Q: What is the target, and where is its site?

A: It is a YCII-related domain-containing protein, possibly just one domain, and the site is largely helical. All structures and binding outcomes here are computed, not measured.

Q: Here is the target: MKEFALIFRLKDISDFKPSPEQMQERMNWLGGIAAQNKIVDKGNTLLPSPESAKTIQPNNVVTDGPYTEIKEFISGYLVVKAENIEEAVEMAKGNPIFDQVGGSIEVREVLKRD

The starting binder is this nanobody: QVQLQESGGGLVQPGGSLRLSCAASGFTFSTGVMSWVRQAPGEGREWVSYILMSSGYTYYARSVKGRFTIARDNVKNTLYLLMDSLKSDDTAVYYCARTMFNLYSDEITIHWGQGTQVTVSS

The predicted pose of the binder on its target:
Amino acid sequence: MKEFALIFRLKDISDFKPSPEQMQERMNWLGGIAAQNKIVDKGNTLLPSPESAKTIQPNNVVTDGPYTEIKEFISGYLVVKAENIEEAVEMAKGNPIFDQVGGSIEVREVLKRD
Amino acid sequence: QVQLQESGGGLVQPGGSLRLSCAASGFTFSTGVMSWVRQAPGEGREWVSYILMSSGYTYYARSVKGRFTIARDNVKNTLYLLMDSLKSDDTAVYYCARTMFNLYSDEITIHWGQGTQVTVSS
Repeated sequence: MKEFALIFRLKDISDFKPSPEQMQERMNWLGGIAAQNKIVDKGNTLLPSPESAKTIQPNNVVTDGPYTEIKEFISGYLVVKAENIEEAVEMAKGNPIFDQVGGSIEVREVLKRD
Repeated sequence: QVQLQESGGGLVQPGGSLRLSCAASGFTFSTGVMSWVRQAPGEGREWVSYILMSSGYTYYARSVKGRFTIARDNVKNTLYLLMDSLKSDDTAVYYCARTMFNLYSDEITIHWGQGTQVTVSS
């Protein structure tokens, strides 16, 4: 099987703090993938506040907060295994974040270094 | 305490249909993830389908997509697997399972039913 990073992005920081019910639904989606034994890395939520994130760019430029040049910020990630990218996309479509806040999930194949 | 009891299995000819039921108790049925998992003789467990109970999103293994339908009745606390166009390769014990992520312990818990036999044979 191949490995795929799922990269979560949001447009608005107000969308970052899910209710306990919303968080449970997102974690239940992860549970469905885990039941298939397809979790590689259950991932982490990444804090978007200026106190918790910095962006470093050329010429020694450091700014507070996540990189937002596309008017979105990364809010989290995880890694799954699937036969191909089409399957990984289908697994990602079930994530309740799309109905809760919108946002996006970018699906990227992980380079296997063996 | 979570309890899951499957029923509706049996002997059927190729091309036939069956409906499996899973009576559930001991948890809030509208939450978590419910799955069907099967085990053919001499083989490991093969995941078949799941449903996210709060949203109703369904997902199917490639081998059954288009032939099987997972459904639920939140009033009767019952999960279903509607199996159409059955093949000999579908012969297995079918298990109902509930998966829950515990936010406090960061653990994933799976509860299993006892299974129901499906045999597809001419």

Numbering is sequential along each chain, and all replacements are in the binder. Each mutant is built on and compared with the parent, the best design so far.

L52T replaces a CDR2 leucine resting against target W29. How does it affect the bound state?

A: The bound state is predicted to be greatly destabilised. No reliable pose emerges; the shorter, branched threonine may fit poorly against the tryptophan.

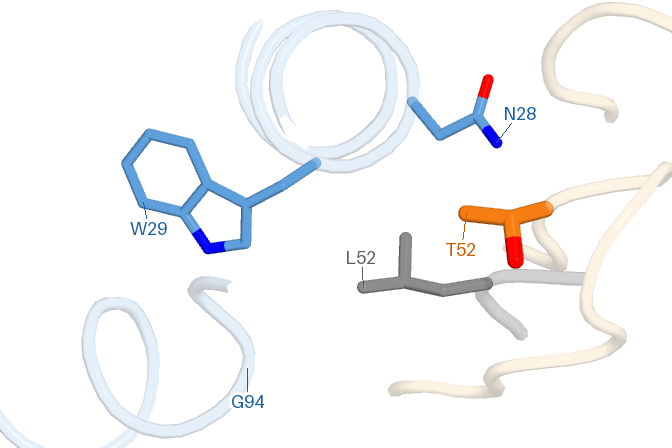
L52T is shown near target N28, W29 and G94, with the old side chain gray, the new one orange and target residues blue. Each close-up shows one of several predicted models, with close polar atoms joined by dashes; only those that persist from model to model count as bonds in the text.

Q: L52H changes that same leucine, while N102S changes a CDR3 residue with no consistent contact. What is the consequence for binding?

A: Enhanced binding is predicted, and this becomes the parent. H52 keeps target W29 and adds G94, while binder Y57 gains a hydrogen bond to target E90. The ring may fill the space better, though neither replacement is tested alone.

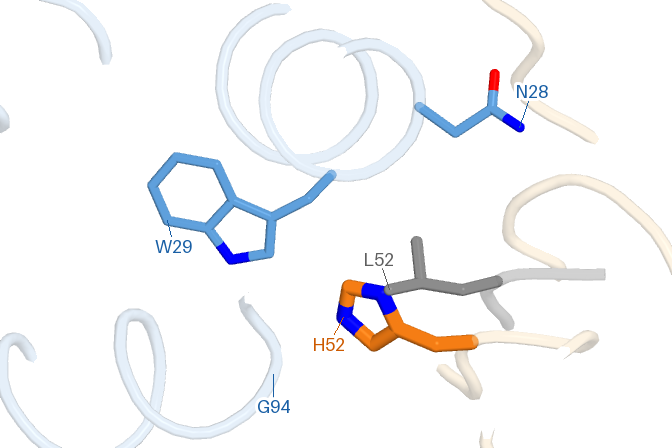
L52H is shown with target N28, W29 and G94.

Q: Take G32V, Y57L and F101Y. Binder G32 in CDR1 grazes target N28. Y57 in CDR2 hydrogen-bonds to target E90 and lies against K93 and G94. F101 in CDR3 touches target M27, its backbone bonding to Q24 and N28. Help, hindrance or neither?

A: A large predicted hindrance, with no dependable pose. Losing the tyrosine's ring and hydrogen bonds could contribute, but the effects cannot be separated.

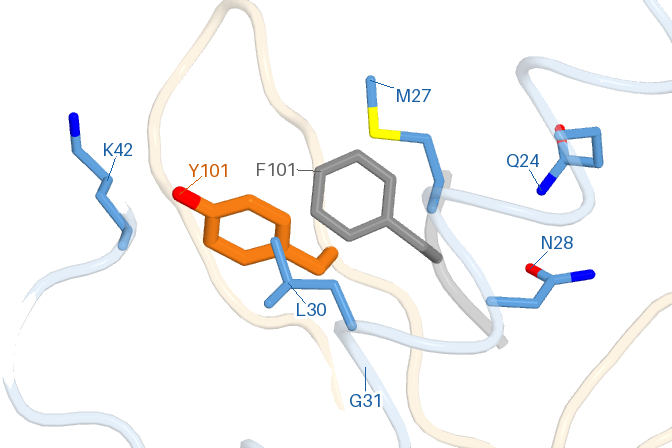
F101Y is shown with target Q24, M27, N28, L30, G31 and K42.

Q: Y57F removes the hydroxyl near target E90. With it come Y59R, at a CDR2 tyrosine bonding to target E87 and touching E90, and I108P, at a CDR3 contact with target G31. Is this a poorer binder than the parent?

A: Yes, far poorer in the prediction. F57 keeps its packing, R59 bonds to target Q36, and P108 meets target A34. The lost hydrogen bonds to the glutamates may be the cost.

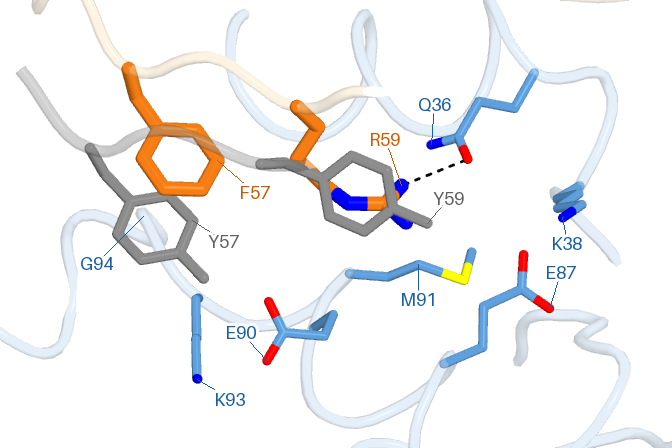
Y59R and Y57F are shown with target Q36, E87, E90, M91, K93 and G94.

Q: G32D alters the glycine near target N28, Y59F the tyrosine bonded to target E87, and L103P a CDR3 leucine against target M23, Q24 and M27. Do they reduce affinity?

A: Yes, predicted affinity falls sharply. The binder cannot be placed reliably; proline might distort the loop, and phenylalanine lacks the bonding hydroxyl.

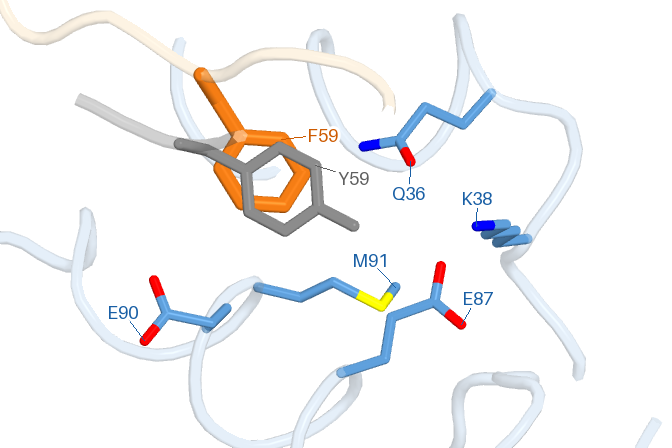
Y59F is shown with target Q36, K38, E87, E90 and M91.

Q: Y59K, F101L and, further along CDR3, I110Y change residues contacting target E87, M27 and A35, respectively. Do they enhance binding?

A: No, modelled binding is much reduced. The pose shifts, and although Y110 bonds to the backbone of target A34, K59 only brushes target Q36 and L101 lacks the old backbone bonds. Those losses probably outweigh the gain.

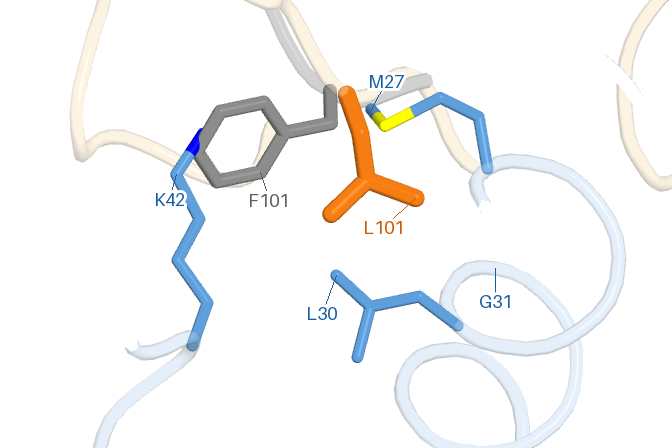
F101L is shown with target M27, L30, G31 and K42, the old binder overlaid on the new pose.

Q: Y57E replaces the tyrosine at target E90, and M100S a CDR3 methionine against target Q24 and N28. What happens to the bound state?

A: It is strongly destabilised in the model. The binder moves, and neither new residue holds a contact. Glutamate may be repelled by target E90, while serine offers little packing surface.

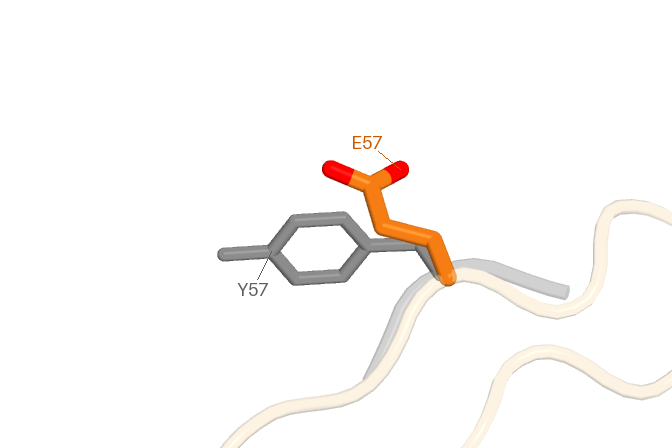
Y57E is shown with the old binder overlaid on the new pose and no target residue near enough to draw.

Q: H52G removes the ring at target W29 and G94, L103S shortens the leucine at target M23, Q24 and M27, and T109D changes a CDR3 residue without a lasting contact. How would you summarise the effect?

A: Greatly reduced predicted binding, without a trustworthy pose. Stripping packing from both loops is a plausible cause.

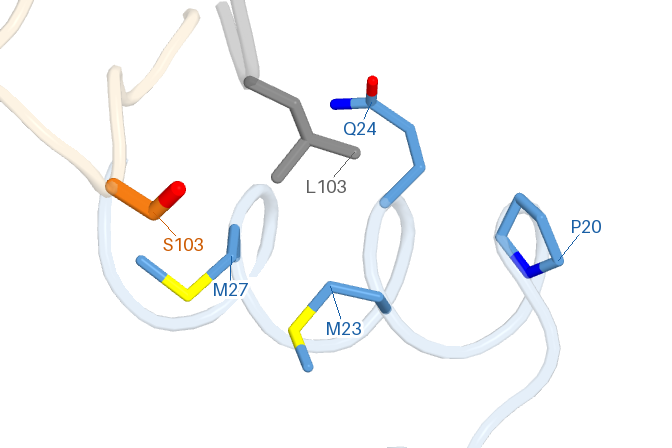
L103S is shown with target P20, M23, Q24 and M27, the mutant overlaid on the parent's pose.

Q: L103M alone changes that leucine beside target M23, Q24 and M27. What is your verdict?

A: A predicted help, and it is carried forward in the new parent. Methionine touches the same residues, so the contacts do not explain the gain. Its flexible chain may settle better against the helix.

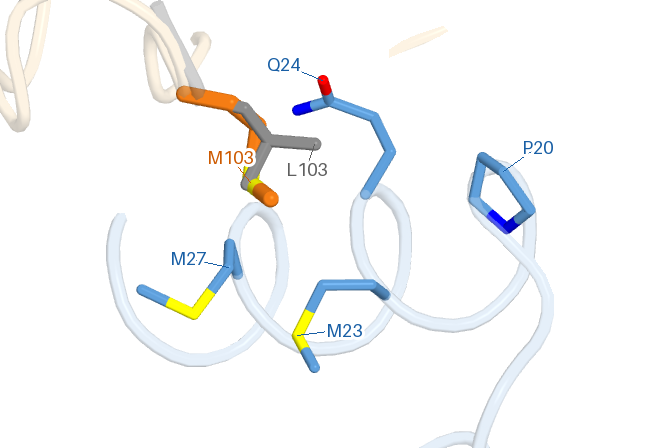
L103M is shown with target P20, M23, Q24 and M27.

Q: Y50D changes a CDR2 tyrosine skimming target I33, Q36 and M91, alongside Y59F and F101L at the contacts with target E87 and M27. Is this mutant a poorer binder?

A: Yes, it is expected to be much poorer. Its placement is uncertain, but a partly buried charge or the missing Y59 hydroxyl could be costly.

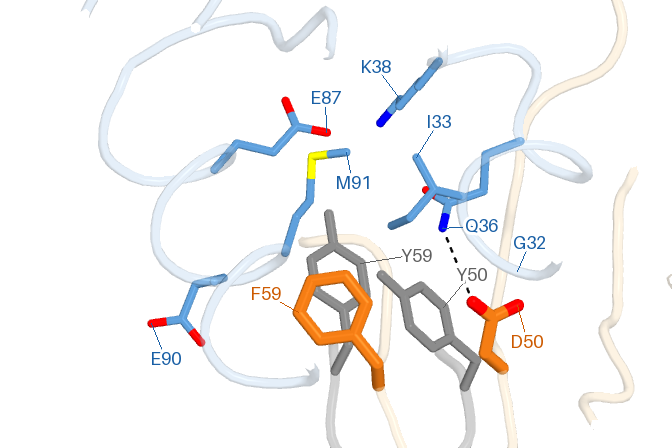
Y59F and Y50D are shown with target I33, Q36, E87, E90 and M91.

Q: Y57F by itself changes the tyrosine bonded to target E90's side chain and backbone. Does it reduce affinity?

A: Yes, computed affinity drops steeply, and no convincing pose remains. Only the hydroxyl is removed, suggesting that its hydrogen bonding matters greatly in this parent.

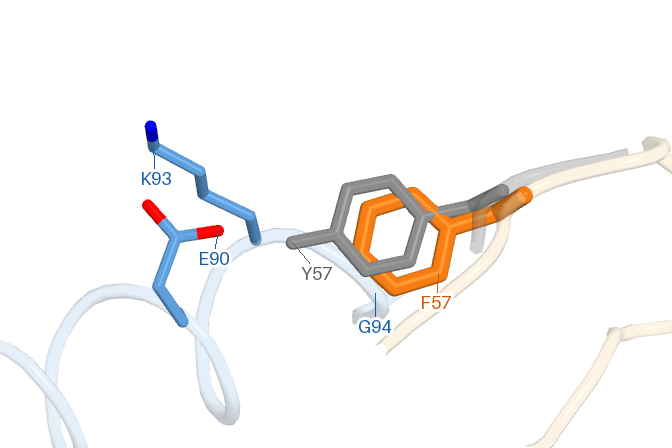
Y57F is shown with target E90, K93 and G94.

Q: Consider Y59L, T99W and F101N. Y59 meets target E87 and E90, T99 in CDR3 sits against target G31, and F101 covers target M27. Is binding enhanced?

A: No, predicted binding is far weaker, with the pose unresolved. Tryptophan may be too bulky so near the helix, though the other replacements could be responsible.

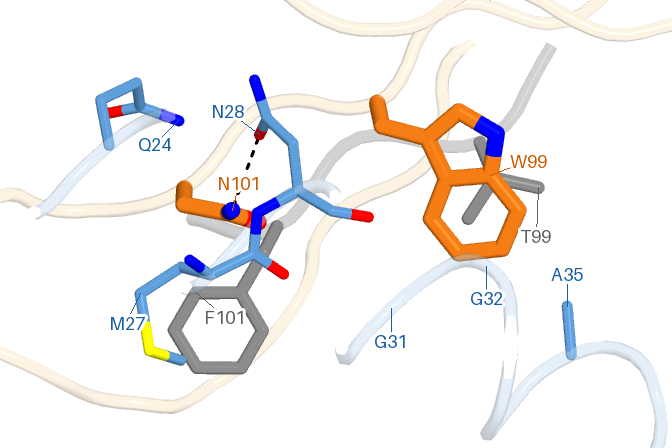
T99W and F101N are shown with target Q24, M27, N28, G31, G32 and A35.

Q: Y57L and Y59T replace the tyrosines bonded to target E90 and E87, while F101Y adds a hydroxyl to the ring at target M27. How does the bound state fare?

A: It is predicted to be severely destabilised. There is no firm pose to inspect, but losing both tyrosines plausibly undermines CDR2's hold.

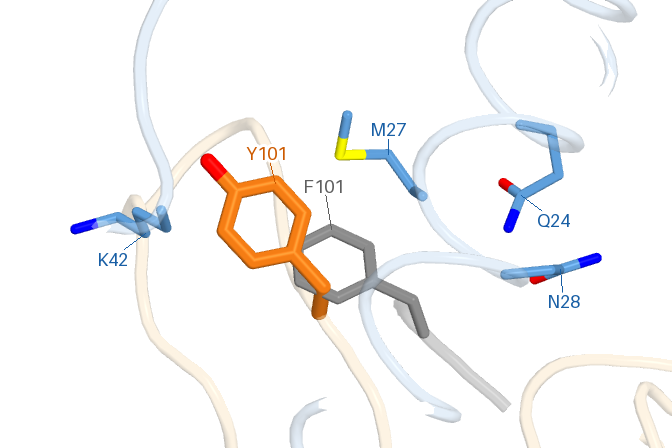
F101Y is shown with target Q24, M27, N28 and K42.

Q: F101Q alone replaces the residue touching target M27 and bonding through its backbone to Q24 and N28. What follows for binding?

A: Predicted binding is essentially unaltered, so the parent stays. Q101 keeps target M27 and the Q24 bond, and trades the N28 bond for one to G31's backbone. An aromatic ring appears dispensable here.

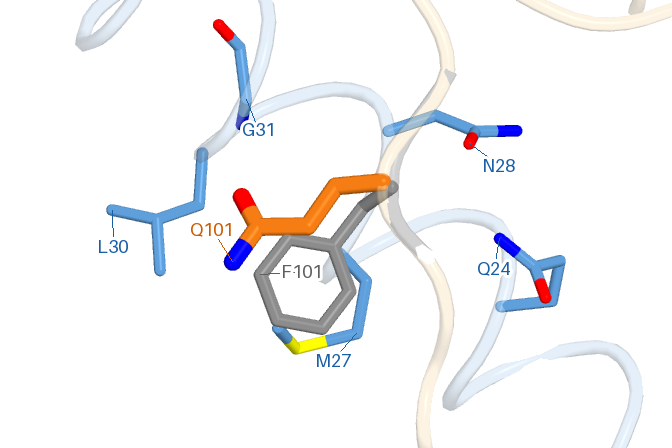
F101Q is shown with target Q24, M27, N28, L30 and G31.

Q: Y57F, F101M and I108L change the tyrosine at target E90, the ring at M27 and the isoleucine at G31 and A34. Help, hindrance or neither?

A: Neither, really, by prediction, and the parent is kept. F57 loses its hydrogen bonds, M101 adds target L30 and G31, and L108 keeps the same partners. Since Y57F alone is so damaging, the other replacements together seem to compensate.

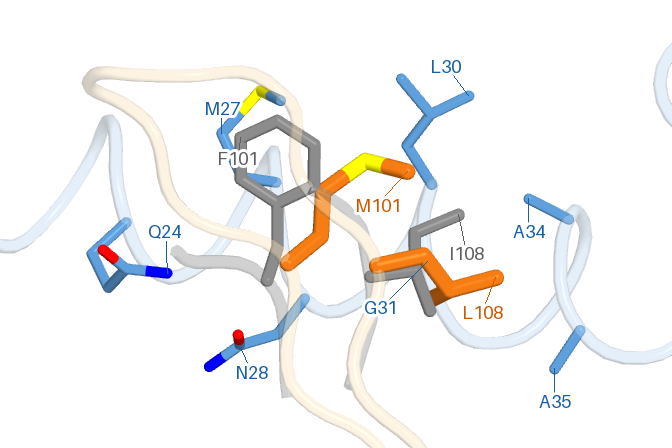
F101M and I108L are shown with target Q24, M27, L30, G31 and A34.

Q: Y50V, H52S and M103H alter a glancing contact near target Q36, the ring at target W29 and G94, and the methionine at target M23, Q24 and M27. Is this a poorer binder?

A: Yes, far poorer as modelled, with no credible pose. Smaller CDR2 side chains might leave gaps, but no single cause is isolated.

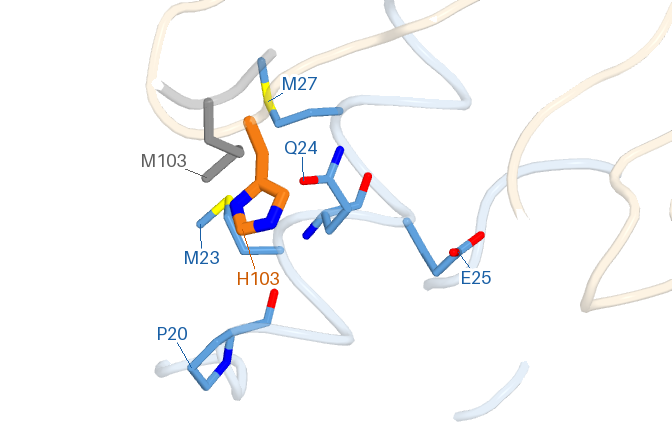
M103H is shown with target P20, M23, Q24, E25 and M27, the mutant overlaid on the parent's pose.

Q: F101M, M103K and I108L change the ring at target M27, the methionine at M23, Q24 and M27, and the isoleucine at G31 and A34. Do they reduce affinity?

A: No, they raise predicted affinity, and this becomes the parent. M101 keeps the backbone bonds and spans target M27, L30 and G31. K103 lies along target P20, M23 and Q24, its backbone bonding to Q24, while L108 retains its neighbours. Broader packing with Y57 intact may explain the gain, though no replacement earns sole credit.

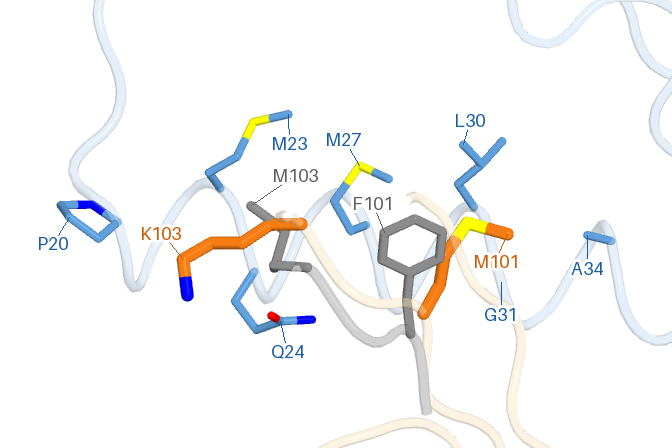
F101M and M103K are shown with target P20, M23, Q24, M27, L30 and G31.

Q: Which design is best overall?

A: That mutant, carrying L52H, F101M, N102S, L103K and I108L relative to the start, is predicted to bind far better than the original.

Its sequence is: QVQLQESGGGLVQPGGSLRLSCAASGFTFSTGVMSWVRQAPGEGREWVSYIHMSSGYTYYARSVKGRFTIARDNVKNTLYLLMDSLKSDDTAVYYCARTMMSKYSDELTIHWGQGTQVTVSS

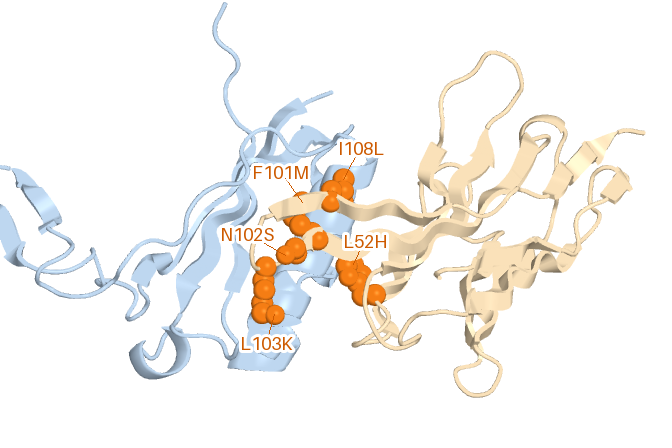
The final complex shows the target in pale blue, the binder in pale orange and side chains differing from the start as orange spheres.

Q: What does this target want from a binder?

A: In CDR2, the predictions favor H52 against target W29 and G94, and tyrosines at 57 and 59 bonding to target E90 and E87. The evidence is firmer for Y57, since Y59 never changes alone.

In CDR3, they favor long, flexible side chains along the helix: methionine at 101, with its backbone bonded to target Q24 and N28, and methionine or lysine at 103. Binder T99 and L108 cover target G31, while I110 and framework W47 meet target A35.

They disfavor threonine at 52, removing the Y57 hydroxyl without compensation, and combinations that shrink the CDR2 rings or put acidic residues or proline at the contact positions tried.